The binder covers a stretch of strands and adjoining loops on its target, a DUF6030 family protein from Gammaproteobacteria, of which this may be one domain. The surface mixes aromatic rings, prolines and leucines with charged side chains.

Target sequence: MNRNTALIFILFFSSPALAELKSTTPAQVCNLMIEAGLSTGGWKNHYDQEFGCSSPYKDIGSALPLPNNLAFYAEGNRDSVKSVKLVLNVNDRSTASSANKQLQKAAAILFQKITSEKIPQPIMNAIINGKGISQKAGISQVEVIRDNWPTGKGYEIKIVIK

Starting binder, a helical miniprotein of 87 residues: MSEEIKEKLKRINKRNPAVLERLREVRKALKEGKISKEEADIIIELLAEMHANMVGMPLETLKELFKILVEVFTDEEFEEVWDEVNG

Co-folded model of the target and the binder:
Amino acid sequence: MNRNTALIFILFFSSPALAELKSTTPAQVCNLMIEAGLSTGGWKNHYDQEFGCSSPYKDIGSALPLPNNLAFYAEGNRDSVKSVKLVLNVNDRSTASSANKQLQKAAAILFQKITSEKIPQPIMNAIINGKGISQKAGISQVEVIRDNWPTGKGYEIKIVIK
Amino acid sequence: MSEEIKEKLKRINKRNPAVLERLREVRKALKEGKISKEEADIIIELLAEMHANMVGMPLETLKELFKILVEVFTDEEFEEVWDEVNG
Repeated sequence: MNRNTALIFILFFSSPALAELKSTTPAQVCNLMIEAGLSTGGWKNHYDQEFGCSSPYKDIGSALPLPNNLAFYAEGNRDSVKSVKLVLNVNDRSTASSANKQLQKAAAILFQKITSEKIPQPIMNAIINGKGISQKAGISQVEVIRDNWPTGKGYEIKIVIK
Repeated sequence: MSEEIKEKLKRINKRNPAVLERLREVRKALKEGKISKEEADIIIELLAEMHANMVGMPLETLKELFKILVEVFTDEEFEEVWDEVNG
């Protein structure tokens, strides 16, 4: 009698919590940031079958001639969102810290809603410090991009989740 | 000529879709007398700064493009560009 008794243990691989897009449905993604004051005008063909939705600039403070501001965008094809973005424009350096905190809050909300995970600390640190970083989070690529304007009077911090 | 402007704005809008909305706001404020032409020119410069590196266009080129949209176009011309770029 030559039977190996194999105990078949069903290994419960709890799937690692992957930082990937939770939903790619355009209508759902375009509405993710309404409660943060970043509603969009709906999913439309922006250019040559590149679809997207965008919020207006949300002003942070009242600096003249142009306040700091924040915007939300999503991009993809007709049926599926491929990336989402948050963009902070710092037009008034004297209130940059306050504007950056608004970006931190929006990024945490967006990351939770789009990936179902807490924003990774390296990404949050890059946002806080206004520095670039690129890293994978599961199958998603997350970037923080700092872009200084040509005159040095201001800059942009952009967060892209693909 | 109008087609060249539309092409440039489509490229900018792809990168930062909110730019035309802000230009529309500046145009409205200028026409309502809530800001002066000098103030509008300063805002236009800042908006051009926000996009120059991103779209790979010279700052002075973007300033002139945005100035045309805010200060030169009629309402009909602006809305035609708006509709085409955002439609």

All structures and effects on binding here are a model's best guesses, not measurements. Each trial alters the binder and is compared with the incumbent, the best design so far.

The first trial, p.Glu7Asp + p.Leu46Gln, is predicted to impair binding severely. In the starting binder, Glu7 in helix 1 hydrogen-bonds to target Tyr47, and Leu46 in helix 3 rests on target Pro65 and Leu66. The variant cannot be placed reliably, but a polar amide plausibly suits that greasy loop poorly.

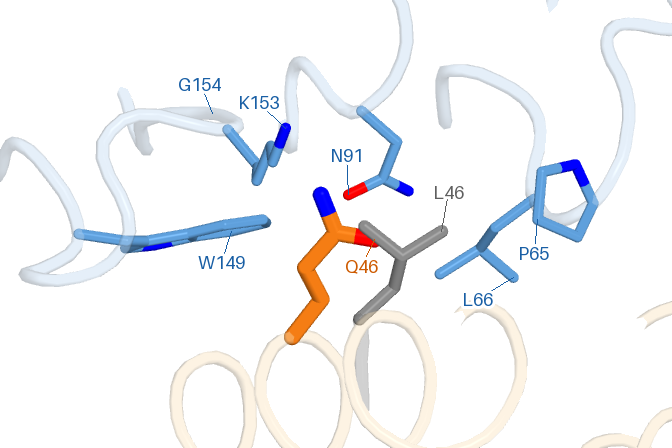
The p.Leu46Gln change near target Pro65, Leu66 and Trp149, with the old side chain gray, the new one orange and target residues blue. Here and below, any dashes link polar atoms that lie close in one sampled model; the text goes by what most predictions agree on, which may be fewer bonds.

With p.Glu7Asp + p.Glu49Thr, predicted binding falls sharply, and no dependable pose emerges. Binder Glu49, in helix 3, lies against target Trp149 and hydrogen-bonds to target Thr151. Threonine is shorter, branched and uncharged, and may not reproduce that fit.

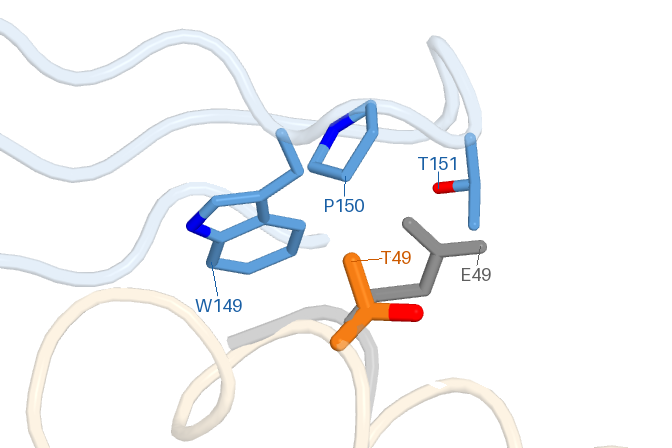
The p.Glu49Thr change beside target Trp149, Pro150 and Thr151.

The pair p.Met54Gln + p.Phe66Leu is predicted to impair binding. Binder Met54, in helix 3, only grazes target Asp147, Glu156 and Lys158, while binder Phe66, in helix 4, has no lasting target contact. These contacts do not explain why the pose becomes uncertain.

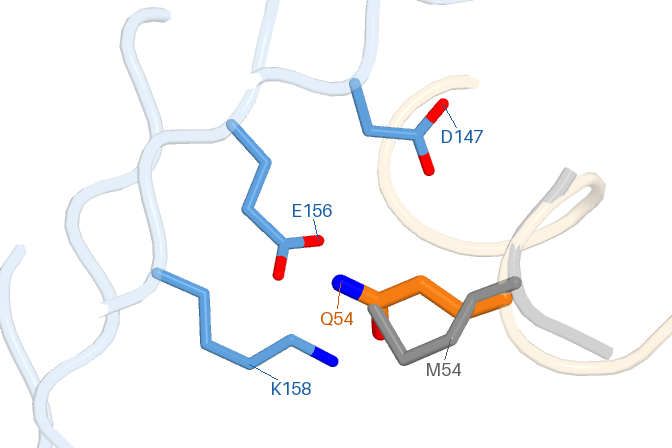
The p.Met54Gln change overlaid on the earlier pose, near target Asp147, Glu156 and Lys158.

A large predicted loss of binding follows p.Glu21Ser + p.Leu47Arg. Binder Glu21, in helix 2, merely brushes target Pro56, but binder Leu47, in helix 3, sits against target Leu66. Putting a charge into that hydrophobic contact is the likelier problem, though no trustworthy pose confirms it.

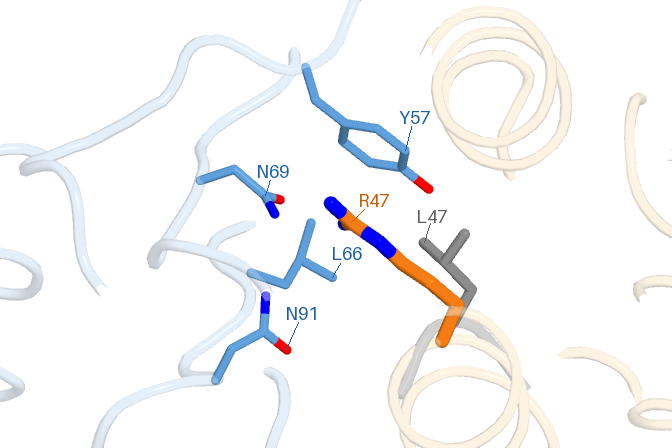
The p.Leu47Arg change overlaid on the earlier pose, near target Tyr57 and Leu66.

Next, p.Ala18Met + p.Glu45Asp is expected to impair binding. Binder Ala18, in helix 2, nestles against target Pro56, Tyr57 and Tyr73, whereas binder Glu45, in helix 3, hardly reaches target Lys153. The variant's placement is unclear; methionine may be too big for alanine's niche.

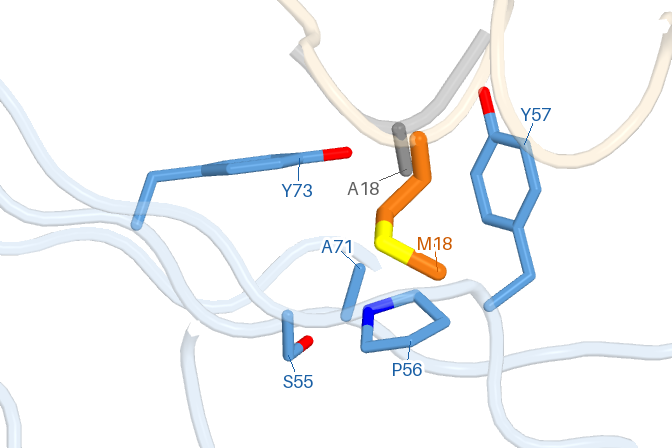
The p.Ala18Met change overlaid on the earlier pose, among target Pro56, Tyr57 and Tyr73.

For p.Ala18Gln + p.Ile43Leu, the prediction is greatly impaired binding, without a credible pose. Glutamine also adds bulk at binder position 18, consistent with crowding. However, leucine reshapes the helix 3 side chain that meets target Pro65, so either change could be responsible.

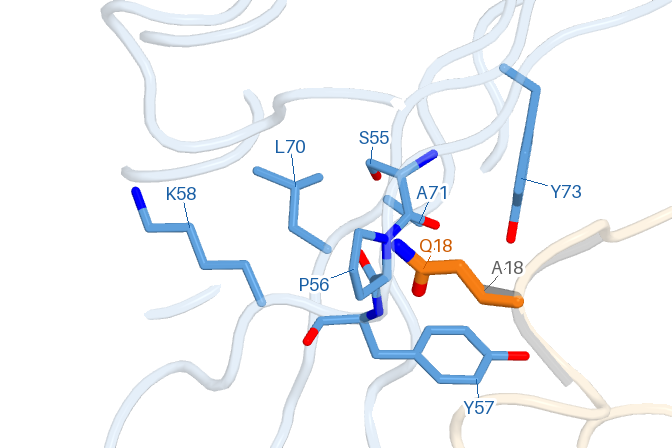
The p.Ala18Gln change overlaid on the earlier pose, among target Pro56, Tyr57 and Tyr73.

Combining p.Glu21Leu + p.Leu59Tyr is predicted to impair binding. Both binder residues are peripheral, Glu21 skimming target Pro56 and Leu59, in helix 4, skimming target Thr151. Such faint contacts offer no explanation, and the variant does not dock convincingly.

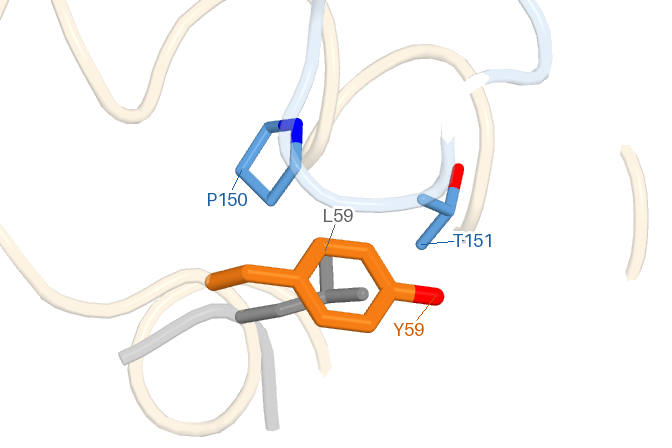
The p.Leu59Tyr change near target Pro150 and Thr151.

The trial of p.Glu7Asp + p.Glu49Asp is predicted to improve binding and supplies a new incumbent. Binder Asp7 keeps the hydrogen bond to target Tyr47. Binder Asp49 preserves glutamate's contacts with target Trp149 and Thr151 and also bonds to the Thr151 backbone, suggesting that the shorter acid fits this loop well. Since Asp7 is tolerated here, Gln46 and Thr49 probably caused the earlier losses.

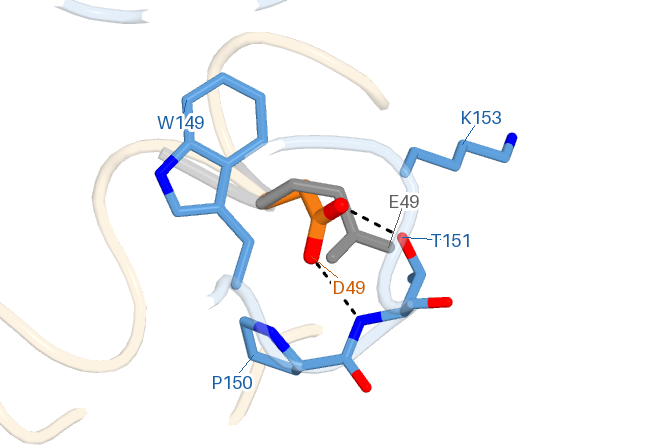
The p.Glu49Asp change beside target Trp149 and Thr151.

Binding is predicted to suffer badly with p.Met50Ile + p.Asn53Glu. In binder helix 3, Met50 lies on target Asn89 and Trp149, and Asn53 hydrogen-bonds to target Asp147 and the Asn148 backbone. No reliable pose remains. Isoleucine lacks methionine's flexible reach, and glutamate would face another acid, so both are suspect.

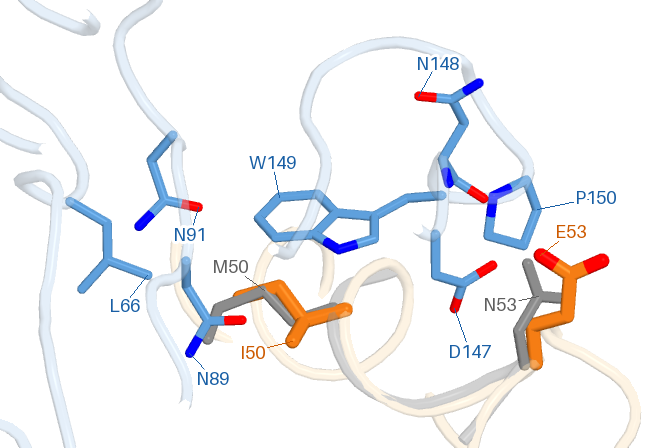
The p.Met50Ile + p.Asn53Glu changes overlaid on the earlier pose, near target Asn89, Asp147 and Trp149.

With p.His51Phe + p.Met54Gln, predicted binding improves, and both changes are kept. Binder position 51, in helix 3, trades a hydrogen bond to target Tyr57 for packing against it. Binder Gln54 hydrogen-bonds to target Asn89 and Glu156, which methionine's side chain could hardly do. Binder Leu59 gains contact with target Pro150, although binder Asn53 loses its bond to target Asp147. Gln54's presence here hints that Leu66 was the binder's liability earlier.

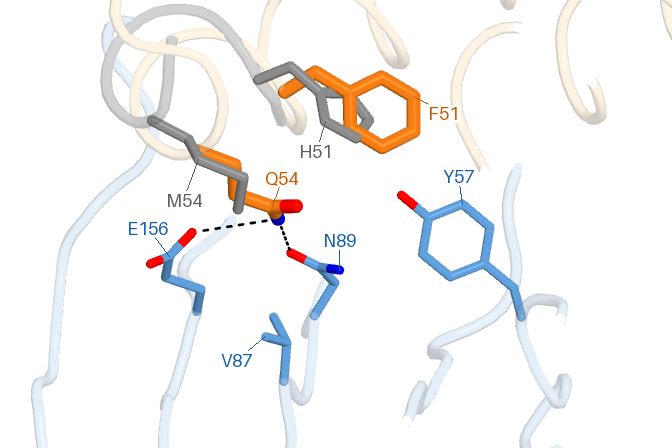
The p.His51Phe + p.Met54Gln changes near target Tyr57, Asn89 and Glu156.

On its own, p.Ala52Leu is predicted to improve binding and joins the incumbent. This helix 3 position still meets target Pro150, and leucine presumably covers more of the ring. The effect also spreads: binder Arg15 gains a salt bridge to target Glu75 and binder Val19 reaches target Tyr57, while binder Lys14 loses its bridge to target Glu50.

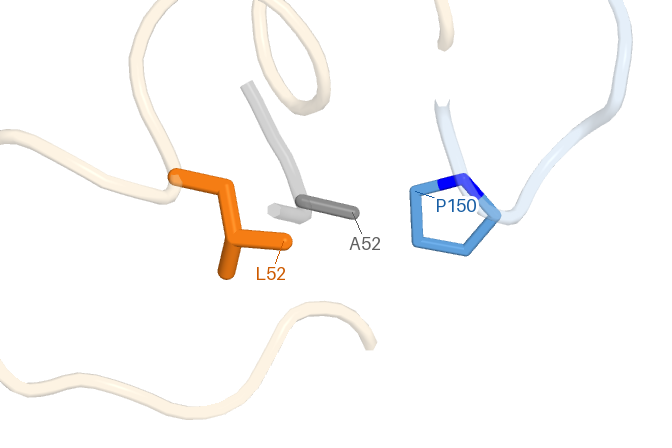
The p.Ala52Leu change beside target Pro150.

The helix 1 pair p.Arg11Met + p.Lys14Thr leaves predicted binding essentially unchanged, so the incumbent stays. Methionine gives up arginine's contact with target Tyr47, while threonine, like lysine, touches target His46. New hydrogen bonds from binder Asn16 to target Tyr57 and Tyr73 may offset the loss.

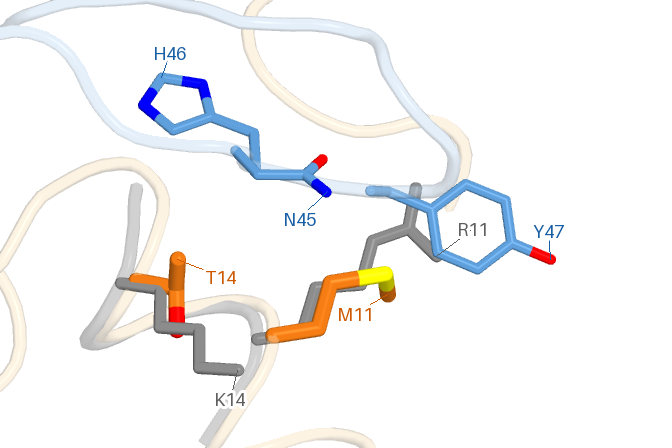
The p.Arg11Met + p.Lys14Thr changes near target His46 and Tyr47.

Introducing p.Leu46Asp + p.Asp49Phe is predicted to impair binding heavily. Binder Leu46 by now touches target Leu66, Asn91, Trp149 and Lys153, and an acid would be costly to bury there. Phenylalanine cannot make aspartate's hydrogen bond to target Thr151. Either could explain the lack of a settled pose.

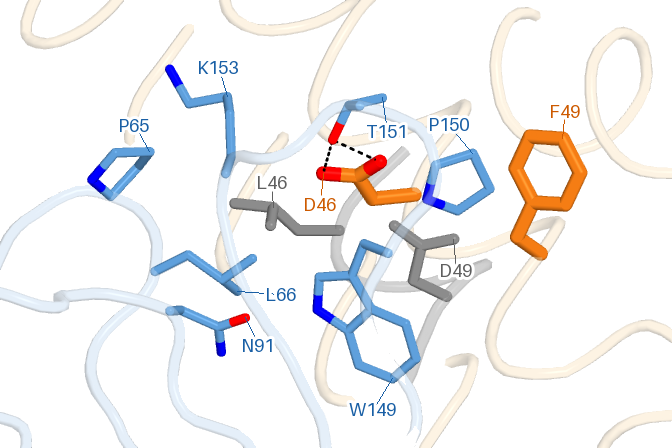
The p.Leu46Asp + p.Asp49Phe changes near target Leu66, Trp149 and Thr151.

Predicted binding drops steeply with p.Asn16His + p.Arg22Glu, and the pose is uncertain. Binder Asn16, in a loop, lightly touches target Ser54, Ser55, Tyr57 and Tyr73, where a ring may not fit. Binder Arg22, in helix 2, forms a salt bridge with target Asp59, so reversing its charge probably turns attraction into repulsion.

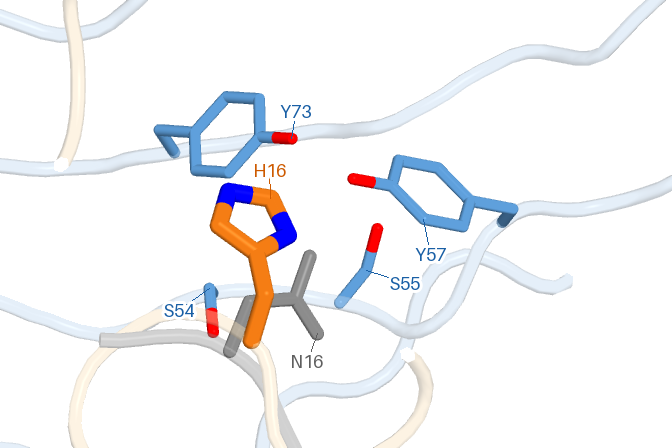
The p.Asn16His change overlaid on the earlier pose, near target Ser54, Ser55, Tyr57 and Tyr73.

The combination p.Leu46Ala + p.Leu59Arg is expected to impair binding markedly. Of leucine's partners, binder Ala46 retains only target Leu66. Binder Arg59 abandons target Pro150 and brings a positive charge close to target Lys153. The binder shifts, rearranging its helix 1 contacts; lost packing and repulsion may both contribute.

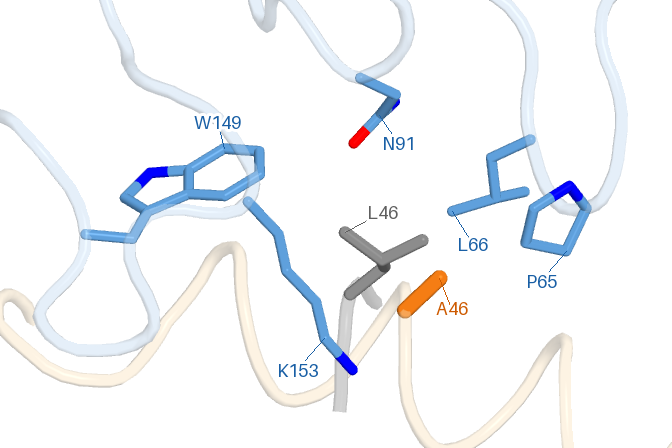
The p.Leu46Ala change near target Leu66, Trp149 and Lys153.

For p.Ile43Arg + p.Gln54Glu, the model predicts greatly improved binding, and the variant becomes the incumbent. Binder Arg43 still lies along target Pro65 and adds a hydrogen bond to its backbone. Binder Glu54 keeps the contact glutamine had by then with target Tyr73 and forms a salt bridge with target Lys85, despite the nearby target acid Glu75. Both changes add polar bonds while preserving packing, and their shares of the gain cannot be separated.

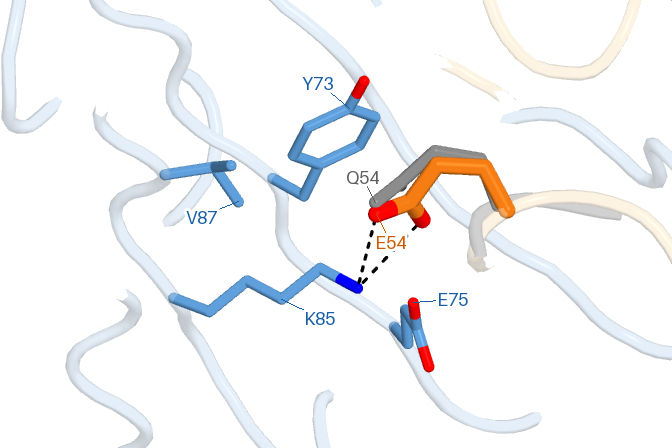
The p.Gln54Glu change among target Tyr73, Glu75 and Lys85.

In helix 1, p.Asn13Met + p.Arg15Lys is predicted to impair binding greatly. Binder Asn13 only skims target Lys44, and methionine finds no stable partner. Binder Arg15 lies across target His46 and Tyr73, pairs with target Glu75 and bonds through its backbone to target Ser54. Lysine loses all of this and pairs with target Glu50 instead, suggesting that arginine's broad, flat tip matters beyond its charge.

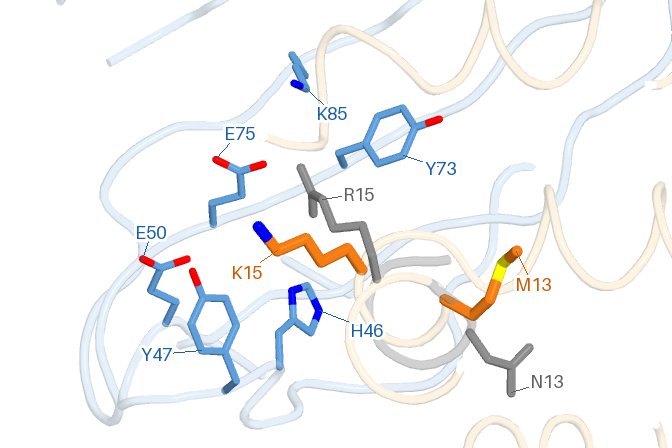
The p.Asn13Met + p.Arg15Lys changes near target His46, Glu50, Tyr73 and Glu75.

With p.Arg15Lys + p.Met50Leu, a major loss of binding is predicted, and no convincing pose is found. Binder Met50 reaches target Tyr57, Asn89 and Trp149, which branched leucine may not manage. Yet Lys15 already accompanied a large loss, so leucine's own effect is unknown.

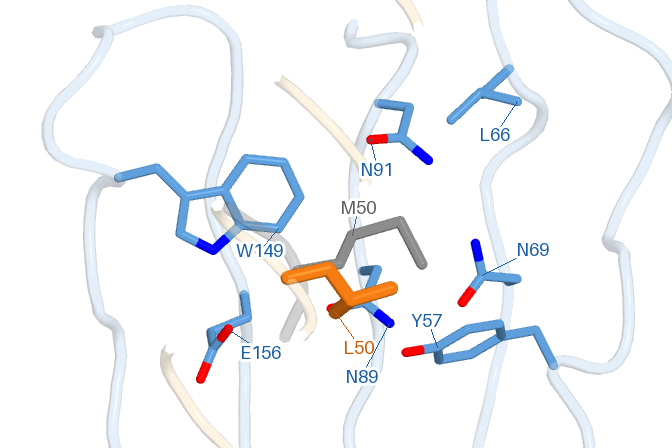
The p.Met50Leu change overlaid on the earlier pose, near target Tyr57, Asn89 and Trp149.

The best design overall carries p.Glu7Asp + p.Ile43Arg + p.Glu49Asp + p.His51Phe + p.Ala52Leu + p.Met54Glu. It is predicted to bind far better than the starting binder, with a confidently modelled interface.

Final sequence: MSEEIKDKLKRINKRNPAVLERLREVRKALKEGKISKEEADIRIELLADMFLNEVGMPLETLKELFKILVEVFTDEEFEEVWDEVNG

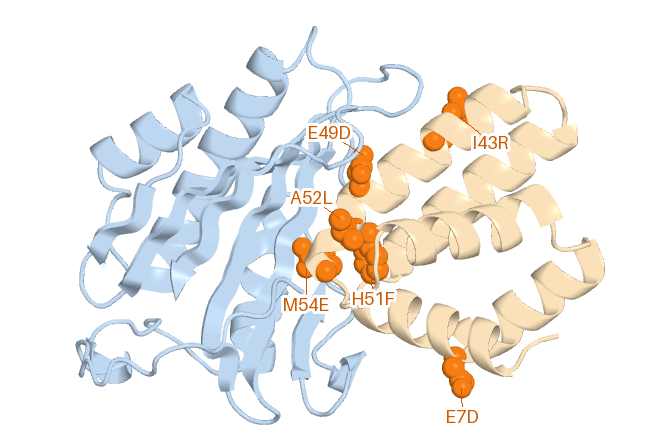
The final complex, with the target pale blue, the binder pale orange and side chains that differ from the start as orange spheres.

For this target, the predictions favor a hydrophobic center on binder helix 3: leucines at 46 and 47 against the target's Pro65 and Leu66 loop, methionine at 50 between target Tyr57 and Trp149, and leucine at 52 on target Pro150. Around it they favor well-matched polar binder residues: Arg15 for target Glu75, Arg22 for target Asp59, Arg43 for the target Pro65 backbone, Asp49 for target Thr151 and Glu54 for target Lys85. Binder position 18 seems best kept small, while 11 and 14 appear more forgiving.

The predictions argue against polar or undersized side chains in the hydrophobic center, lysine in place of binder Arg15, acids at binder positions 22 and 53, and a positive charge at binder position 59. Since these changes were tried in pairs, each warning remains an inference.